Reshaping a nanobody against a RelE/ParE family toxin

The nanobody covered an exposed strand near the N-terminus of its target, a bacterial type II toxin-antitoxin system RelE/ParE family toxin, along with the helical surface beside it. The strand offered backbone hydrogen bonds and alternating basic and hydrophobic side chains, while the helical surface added a largely nonpolar patch.

Target sequence: MYRIKILPQAQKDLDRLQGKIFNAAKDEIVRLANNPRPYGALKLTNEDGYRVRIGSYRLLYRIDDKAKEVFIYRLKHRKEAYR

Starting nanobody: QVQLVESGGGLVQAGGSLRLSCAASGRTFNINIMGWYRQAPGKQRELVAAIAGRDFPFYGDFVKGRFTISRGNAKNTVYLQMNSLSVEDTAVYYCAAEESDGIITVPMLEENVDYWGQGTQVTVSS

Predicted complex (target, then binder):
């Protein structure tokens, strides 16, 4: 089992969400503790990290397998993620 | 220093419910993760539930939906609602807290617990 660390910017990103999308984001974050590479996770090519989809949002995170830690560093709307 | 005080334990019939409370006092501003461990006689202490911030609960596998952890409005208080209790739930229940550096961390691990309560006995009779 991995420890999930929600970095300050990701916490700020989460604080902007409400309702179903906020609850879906919480559920996905907790699920990563059991499996940090779920079906649908995409390894990023231009940076060290992964993304998963949460509705119209993308959760961006890094995995440290040696330490058994996952670092959630951003939660971005799909349109922002293209930039 | 942080002190943790449990309450709400006691004797209950199988199938019944109890609600445990834990209040943190002292220098609590860095306490982000609070939870509950239990220890039955002759067994190792095991995680029951923990909550990081207000929004990230985590439960031991044996809970199977029967217990719910929550955080009070004062945020230095956590509650454990225990439903559908059985004899196997008989144990001393300990409040636990972990300091953080402003980062929400899930789940709580026993080796990272910074503060322990004195424990409250829960006894489930058949």
């Amino acid at each position: 089992m991995y420890r999930i660390k929600i970095l300050p910017q990701a916490q700020k990103d989460l604080d902007r969400l409400q309702g179903k999308i906020f609850n879906a984001a919480k559920d996905e974050i907790v699920r990563l503790a059991n499996n940090p590479r779920p079906y649908g996770a995409l390894k990023l090519t231009n940076e060290d990290g992964y993304r998963v989809r949460i509705g119209s949002y993308r959760l961006l995170y890094r995995i440290d397998d040696k330490a058994k830690e996952v670092f959630i560093y951003r939660l971005k709307h799909r349109k922002e993620a293209y930039r | 220093q942080v002190q943790l005080v449990e309450s709400g334990g006691g004797l209950v019939q199988a199938g019944g419910s109890l609600r445990l409370s834990c209040a943190a006092s002292g220098r609590t501003f860095n306490i982000n993760i609070m939870g509950w461990y239990r220890q039955a006689p002759g067994k190792q202490r095991e995680l029951v539930a923990a909550i990081a911030g207000r929004d990230f609960p985590f439960y031991g596998d044996f809970v199977k939906g029967r217990f719910t952890i929550s955080r009070g409005n004062a945020k230095n208080t956590v509650y454990l609602q225990m439903n559908s209790l059985s004899v196997e739930d008989t144990a001393v229940y300990y409040c636990a807290a972990e300091e953080s550096d402003g980062i929400i961390t899930v789940p709580m691990l026993e080796e990272n617990v910074d503060y322990w309560g004195q424990g409250t006995q829960v006894t489930v009779s058949s």

All structures here were computed, and the effect of each swap was inferred from a model's assessment of the interface, not measured. Residues are numbered sequentially along each chain, not by an antibody scheme.

In the starting model, the binder's CDR3 loop lay along the strand, with Ile104 and Val106 making backbone hydrogen bonds to target Ile6 and Ile4, respectively. Binder Glu98 formed a salt bridge with target Arg3, and Phe56 in CDR2 rested on the nonpolar patch. Each design was built from and compared with the reference, the best design up to that point, beginning with this one.

The first design carried L109H in CDR3, and predicted affinity decreased. Binder Leu109 had rested against target Arg3, whereas the histidine variant could not be placed reliably. Leucine may have suited the hydrocarbon stem of arginine better than a polar ring did in this setting.

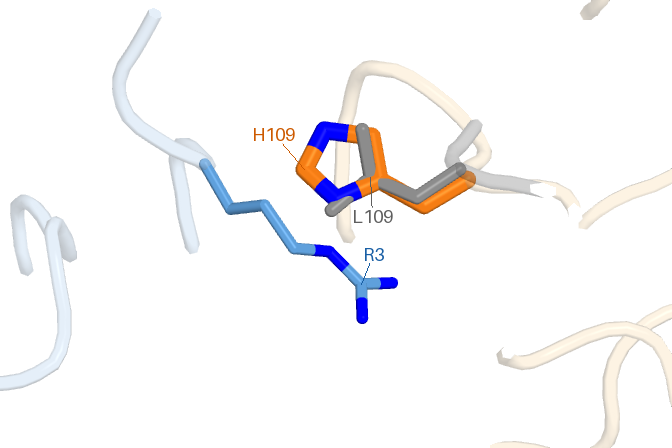
L109H beside target Arg3, with the old side chain in gray, the new one in orange and the target in blue. These views use one predicted model apiece and draw its polar contacts as dashes; the discussion ignores those that don't recur across predictions.

With D55S in CDR2, predicted affinity was essentially unchanged. Binder Asp55 had leaned on target Phe22, and the smaller serine only grazed target Phe22 and Lys26. The aspartate's charge and packing apparently contributed little, and the swap was not kept.

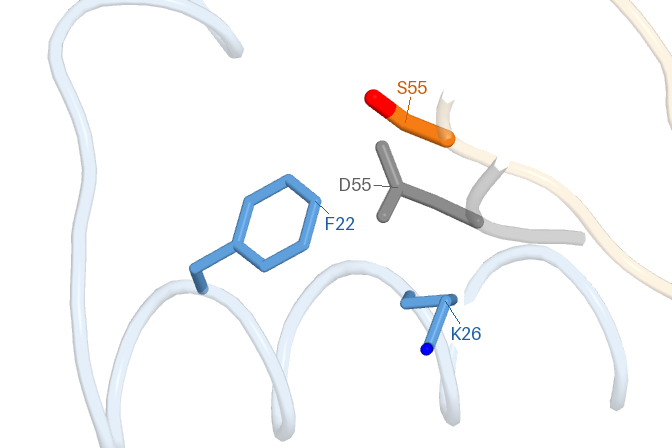
D55S with target Phe22 and Lys26.

The CDR3 swap I104Y was predicted to destabilize the complex. Binder Ile104 had met target Ile6 through both backbone and side chain, and no dependable pose emerged with tyrosine. Isoleucine branches close to the backbone and favors extended strands, so a long aromatic side chain may have fitted this pairing poorly.

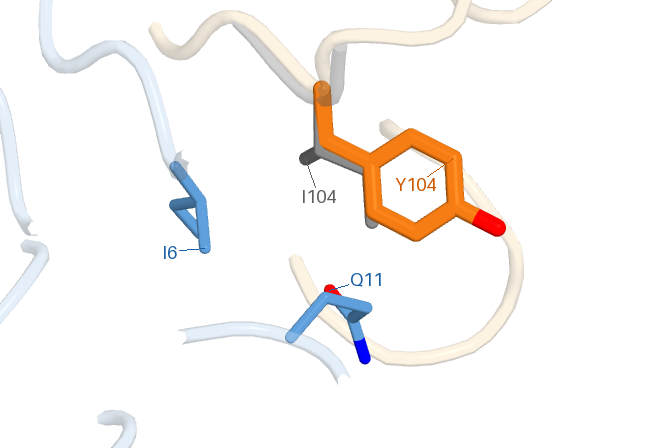
I104Y with target Ile6 and Gln11.

F56H gave a design expected to be a much weaker binder. The binder's Phe56 had nestled among target Ile6, Lys26 and Ile29, spanning strand and helix. With histidine, the model found no convincing arrangement. A smaller, more polar ring was probably a poor partner for isoleucines and the aliphatic part of a lysine.

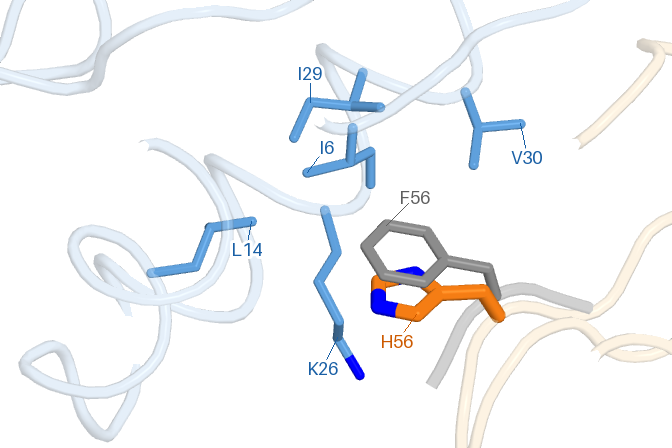
F56H laid onto the reference pose, with target Ile6, Leu14, Lys26, Ile29 and Val30.

Next came N112D in CDR3, and predicted affinity increased. Binder Asn112 had only brushed target Arg3, but aspartate, similar in shape and negatively charged, formed a salt bridge with it. Binder Glu98 gave up its own bridge to that arginine, and Pro107 stopped packing against target Met1 and Arg3. Elsewhere in the loop, the Gly102 backbone gained a hydrogen bond to target Gln11, Ile103 reached target Leu7, and Thr105 hydrogen-bonded to target Lys5. The new charge pair may have seated the whole loop better. This design became the reference.

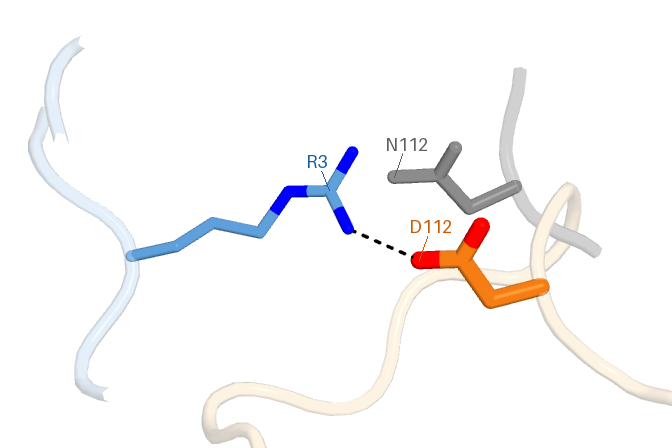
N112D with target Arg3.

L109H was then tried with Asp112 in place, and predicted affinity stayed about level. Histidine lay against target Arg3 just as leucine had. Since the same swap had been unfavorable earlier, the new salt bridge may have made this position more forgiving, a reminder that a swap's effect depends on its background. The reference kept Leu109.

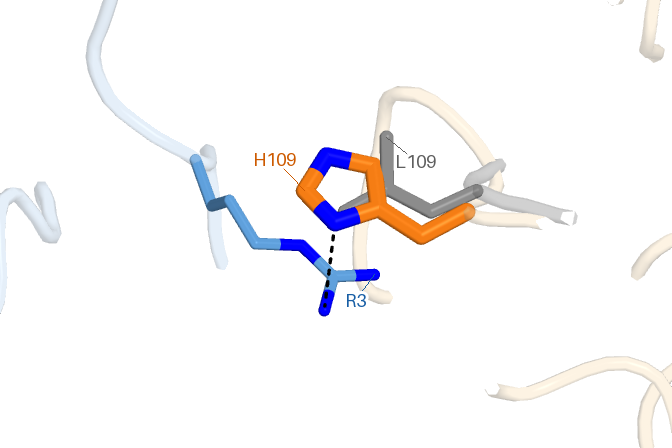
L109H in the Asp112 background, with target Arg3.

G102P+L109P was computed to be strongly unfavorable. Binder Gly102 had hydrogen-bonded to target Gln11 and Leu109 had touched target Arg3, but the variant had no trustworthy pose. Proline restricts the backbone and removes its amide hydrogen, so either swap could have distorted CDR3.

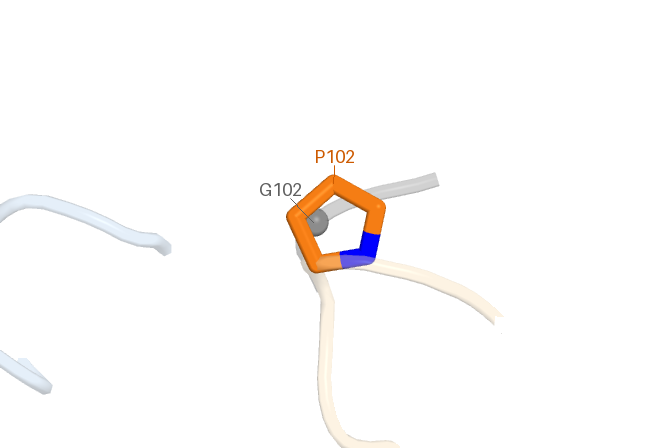
G102P, with no target residue close enough to be drawn.

For G102V+I104T, predicted affinity was far lower. The reference had used the Gly102 backbone to bond with target Gln11, and the Ile104 side chain to cover target Ile6 and Gln11. The new contacts could not be modelled with confidence. Threonine keeps isoleucine's branching but offers less nonpolar surface, while valine limits the backbone angles open to glycine. Either could have been responsible.

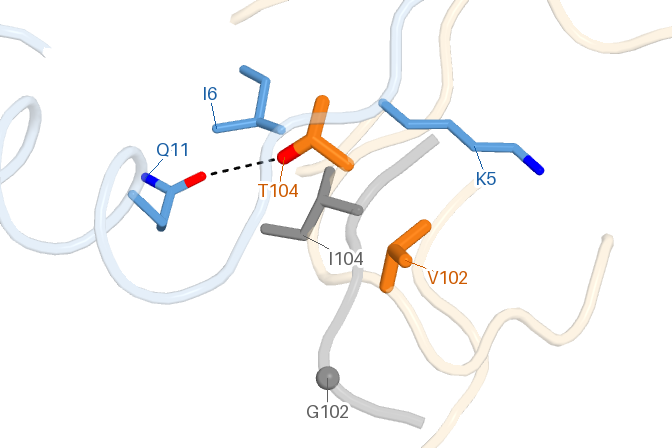
G102V+I104T with target Lys5, Ile6 and Gln11.

After I103M, predicted affinity decreased sharply. Binder Ile103 had lain across target Lys5 and Leu7, and the methionine design could not be positioned reliably. Both side chains are hydrophobic, but methionine is unbranched and flexible, which suggests that shape mattered here as well as greasiness.

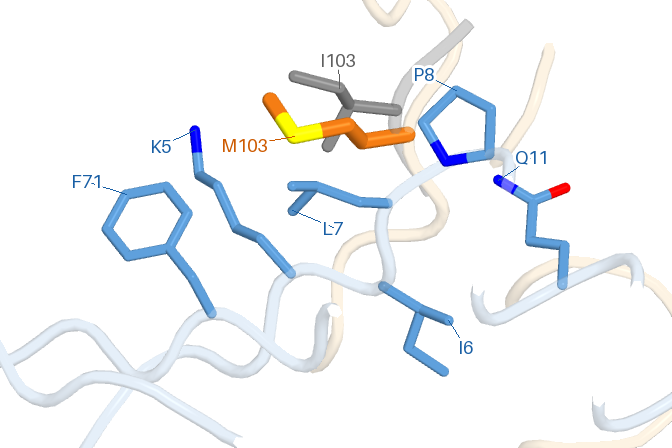
I103M with target Lys5, Ile6, Leu7, Pro8, Gln11 and Phe71.

The design carrying M108L was expected to be a weaker binder. Neither side chain at this CDR3 position made a lasting contact with the target, yet the hydrogen bond from binder Thr105 to target Lys5 disappeared. An indirect effect on the loop's shape is plausible, though the contacts do not establish it.

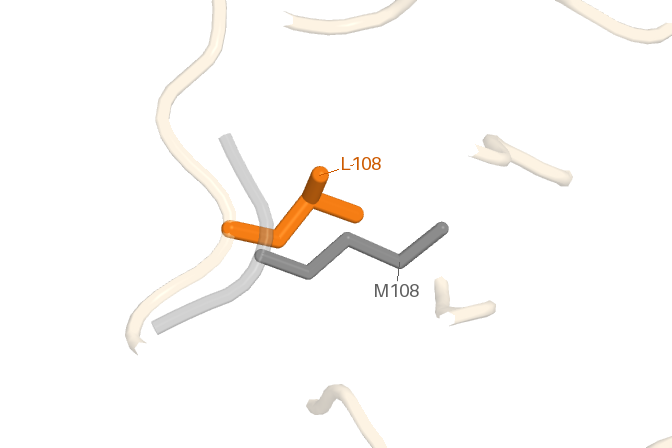
M108L, with no target residue near enough to show.

F56E was predicted to destabilize the complex greatly. Where binder Phe56 had packed against target Ile6, Lys26 and Ile29, glutamate yielded no credible pose. The nearby lysine might seem to invite an acid, but burying a carboxylate among isoleucines is costly. Together with F56H, this pointed to a need for nonpolar bulk.

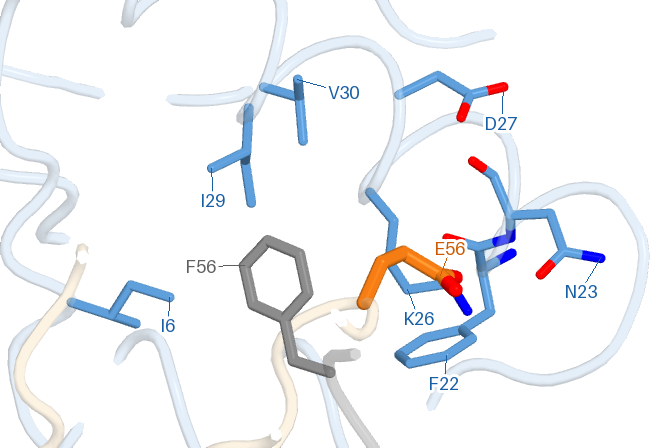
F56E laid onto the reference pose, with target residues including Ile6, Phe22, Lys26 and Ile29.

Combining CDR2 and CDR3 swaps in F58Y+P107A made predicted affinity much lower. Neither binder Phe58 nor Pro107 had a persistent target contact in the reference, and the variant's placement was uncertain, so the contacts offer no explanation. The added hydroxyl, the loss of proline's rigidity, or both may have mattered.

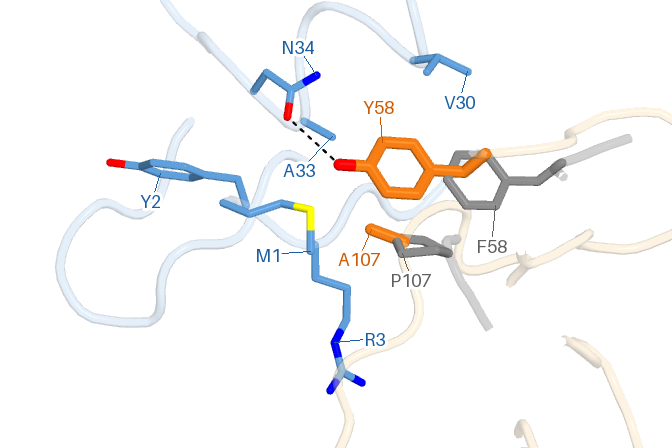
F58Y+P107A with target Met1, Tyr2, Arg3, Val30, Ala33 and Asn34.

At the same positions, F58A+P107G was computed to be unfavorable. Binder Ala58 made no consistent contact, Gly107 just skimmed target Arg3, and Glu98 regained its salt bridge to that arginine. Both paired designs removed a proline that may have braced CDR3, but both also changed Phe58, so the cause remained unresolved.

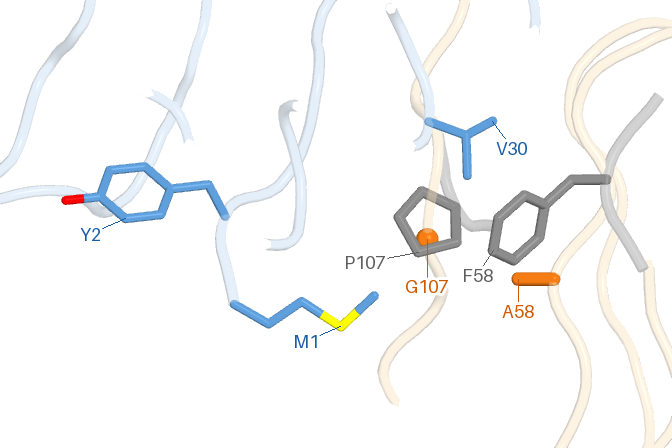
F58A+P107G with target Met1, Tyr2 and Val30.

With I33N+V106I, predicted affinity was higher. Binder position 33, in CDR1, had no sustained target contact before or after. Ile106 kept the backbone hydrogen bond to target Ile4, though not valine's packing against it. Binder Phe56 gained contact with target Leu14, while Thr105 lost its packing against target Arg3 and its hydrogen bond to target Lys5. Better seating of Phe56 may have helped, but neither swap could be credited alone. Both joined N112D in the new reference.

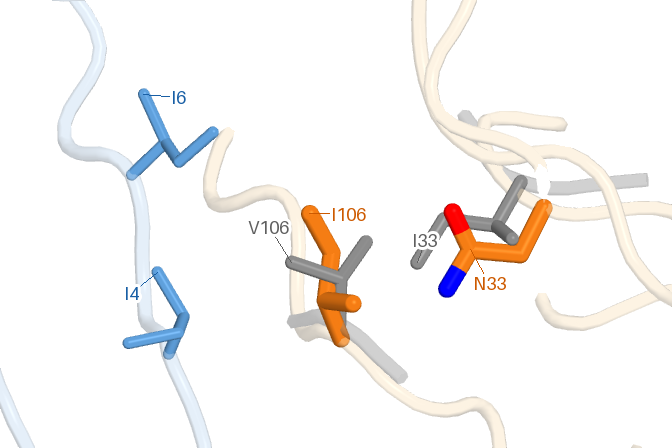
I33N+V106I with target Ile4 and Ile6.

G53P, in CDR2, was predicted to stabilize the complex. Neither glycine nor proline engaged the target steadily, but their neighbors' contacts shifted. Binder Phe58 came to rest on target Met1, while Arg54 lost hydrogen bonds to the backbones of target Asp15 and Leu17 and its packing against target Phe22. Those exchanges do not clearly explain the gain, although proline may have stiffened the loop that presents Phe56. The swap was carried into the reference.

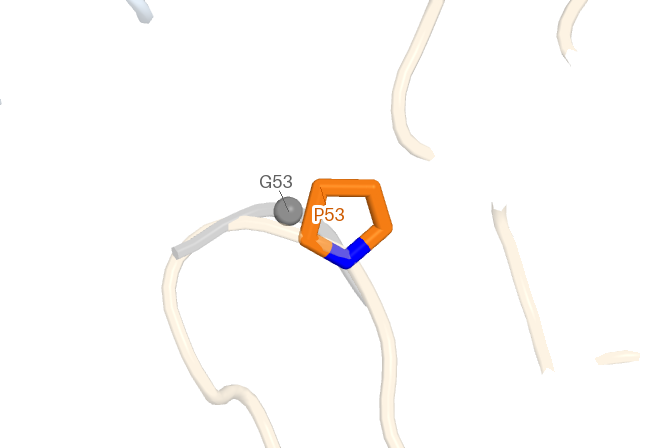
G53P, with no target residue within drawing range.

The I103G design was expected to be a far weaker binder. Isoleucine's packing against target Lys5 and Leu7 gave way to glancing contacts with target Ile6 and Gln11, and binder Gly102 lost its hydrogen bond to that glutamine. Binder Glu98 and Thr105 renewed their contacts with target Arg3, evidently without compensating. As with I103M, a branched side chain seemed important for holding this stretch on the strand.

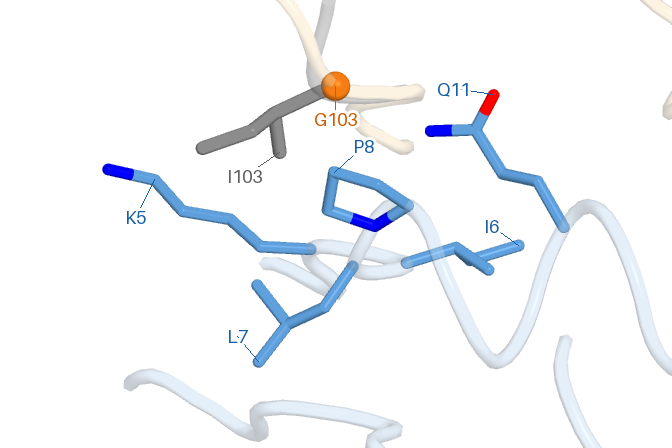
I103G with target Lys5, Ile6, Leu7, Pro8 and Gln11.

G102D+D112Y left predicted affinity about the same. Binder Asp102 preserved the backbone hydrogen bond to target Gln11, so that bond did not require glycine. Tyr112 lay against target Arg3 in place of the salt bridge, while binder Glu98 took over the charge pairing. Binder Thr105 also gained packing against target Arg3, and Pro107 against target Met1. These contacts may have made up for the lost bridge, or the two swaps may have offset each other. Neither was kept.

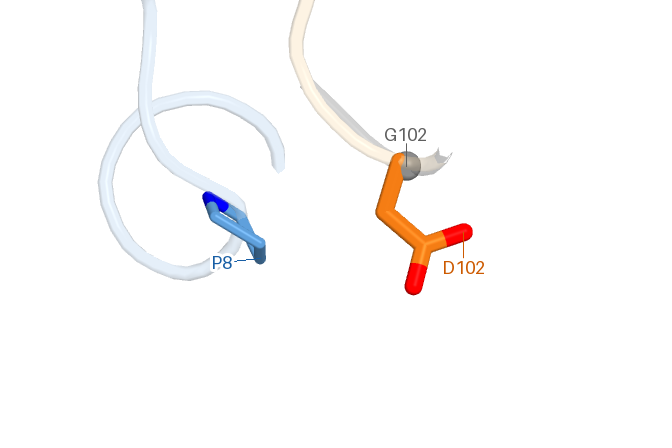
G102D with target Pro8.

The best design overall carried I33N+G53P+V106I+N112D. Its predicted affinity was far higher than that of the starting nanobody, and its interface was modelled with moderate confidence.

Final nanobody: QVQLVESGGGLVQAGGSLRLSCAASGRTFNINNMGWYRQAPGKQRELVAAIAPRDFPFYGDFVKGRFTISRGNAKNTVYLQMNSLSVEDTAVYYCAAEESDGIITIPMLEEDVDYWGQGTQVTVSS

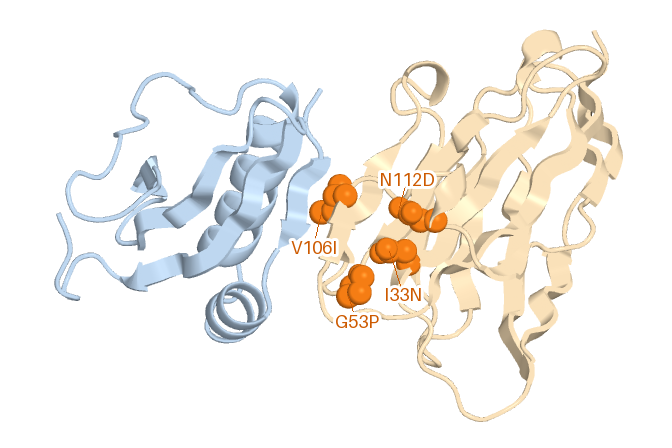
The whole final complex, with the target in pale blue, the binder in pale orange and the side chains changed by I33N+G53P+V106I+N112D as orange spheres.

Taken together, the predictions favored a binder that paired CDR3 with the target's exposed strand. Binder Ile104 and Ile106 supplied backbone hydrogen bonds to target Ile6 and Ile4, Ile103 covered target Lys5 and Leu7, and the backbone at position 102 bonded to target Gln11. Branched hydrophobic side chains suited positions 103, 104 and 106. Target Arg3 was well served by an acidic partner, with binder Asp112 preferred over asparagine and Leu109 alongside, although a design with Tyr112 and a bridge from Glu98 did about as well.

In CDR2, the predictions favored a large nonpolar ring at position 56, set among target Ile6, Leu14, Lys26 and Ile29, and a proline at position 53. Around that ring in the final model, binder Arg54 formed a salt bridge with target Asp15, Arg54 and Asp55 made backbone hydrogen bonds to target Lys26, and Phe58 touched target Met1.

The predictions argued against polar or charged replacements for binder Phe56, a flexible or absent side chain at 103, and tyrosine at 104. They also favored keeping Met108 and the combination of Phe58 and Pro107, since changing even residues with little direct contact lowered predicted affinity.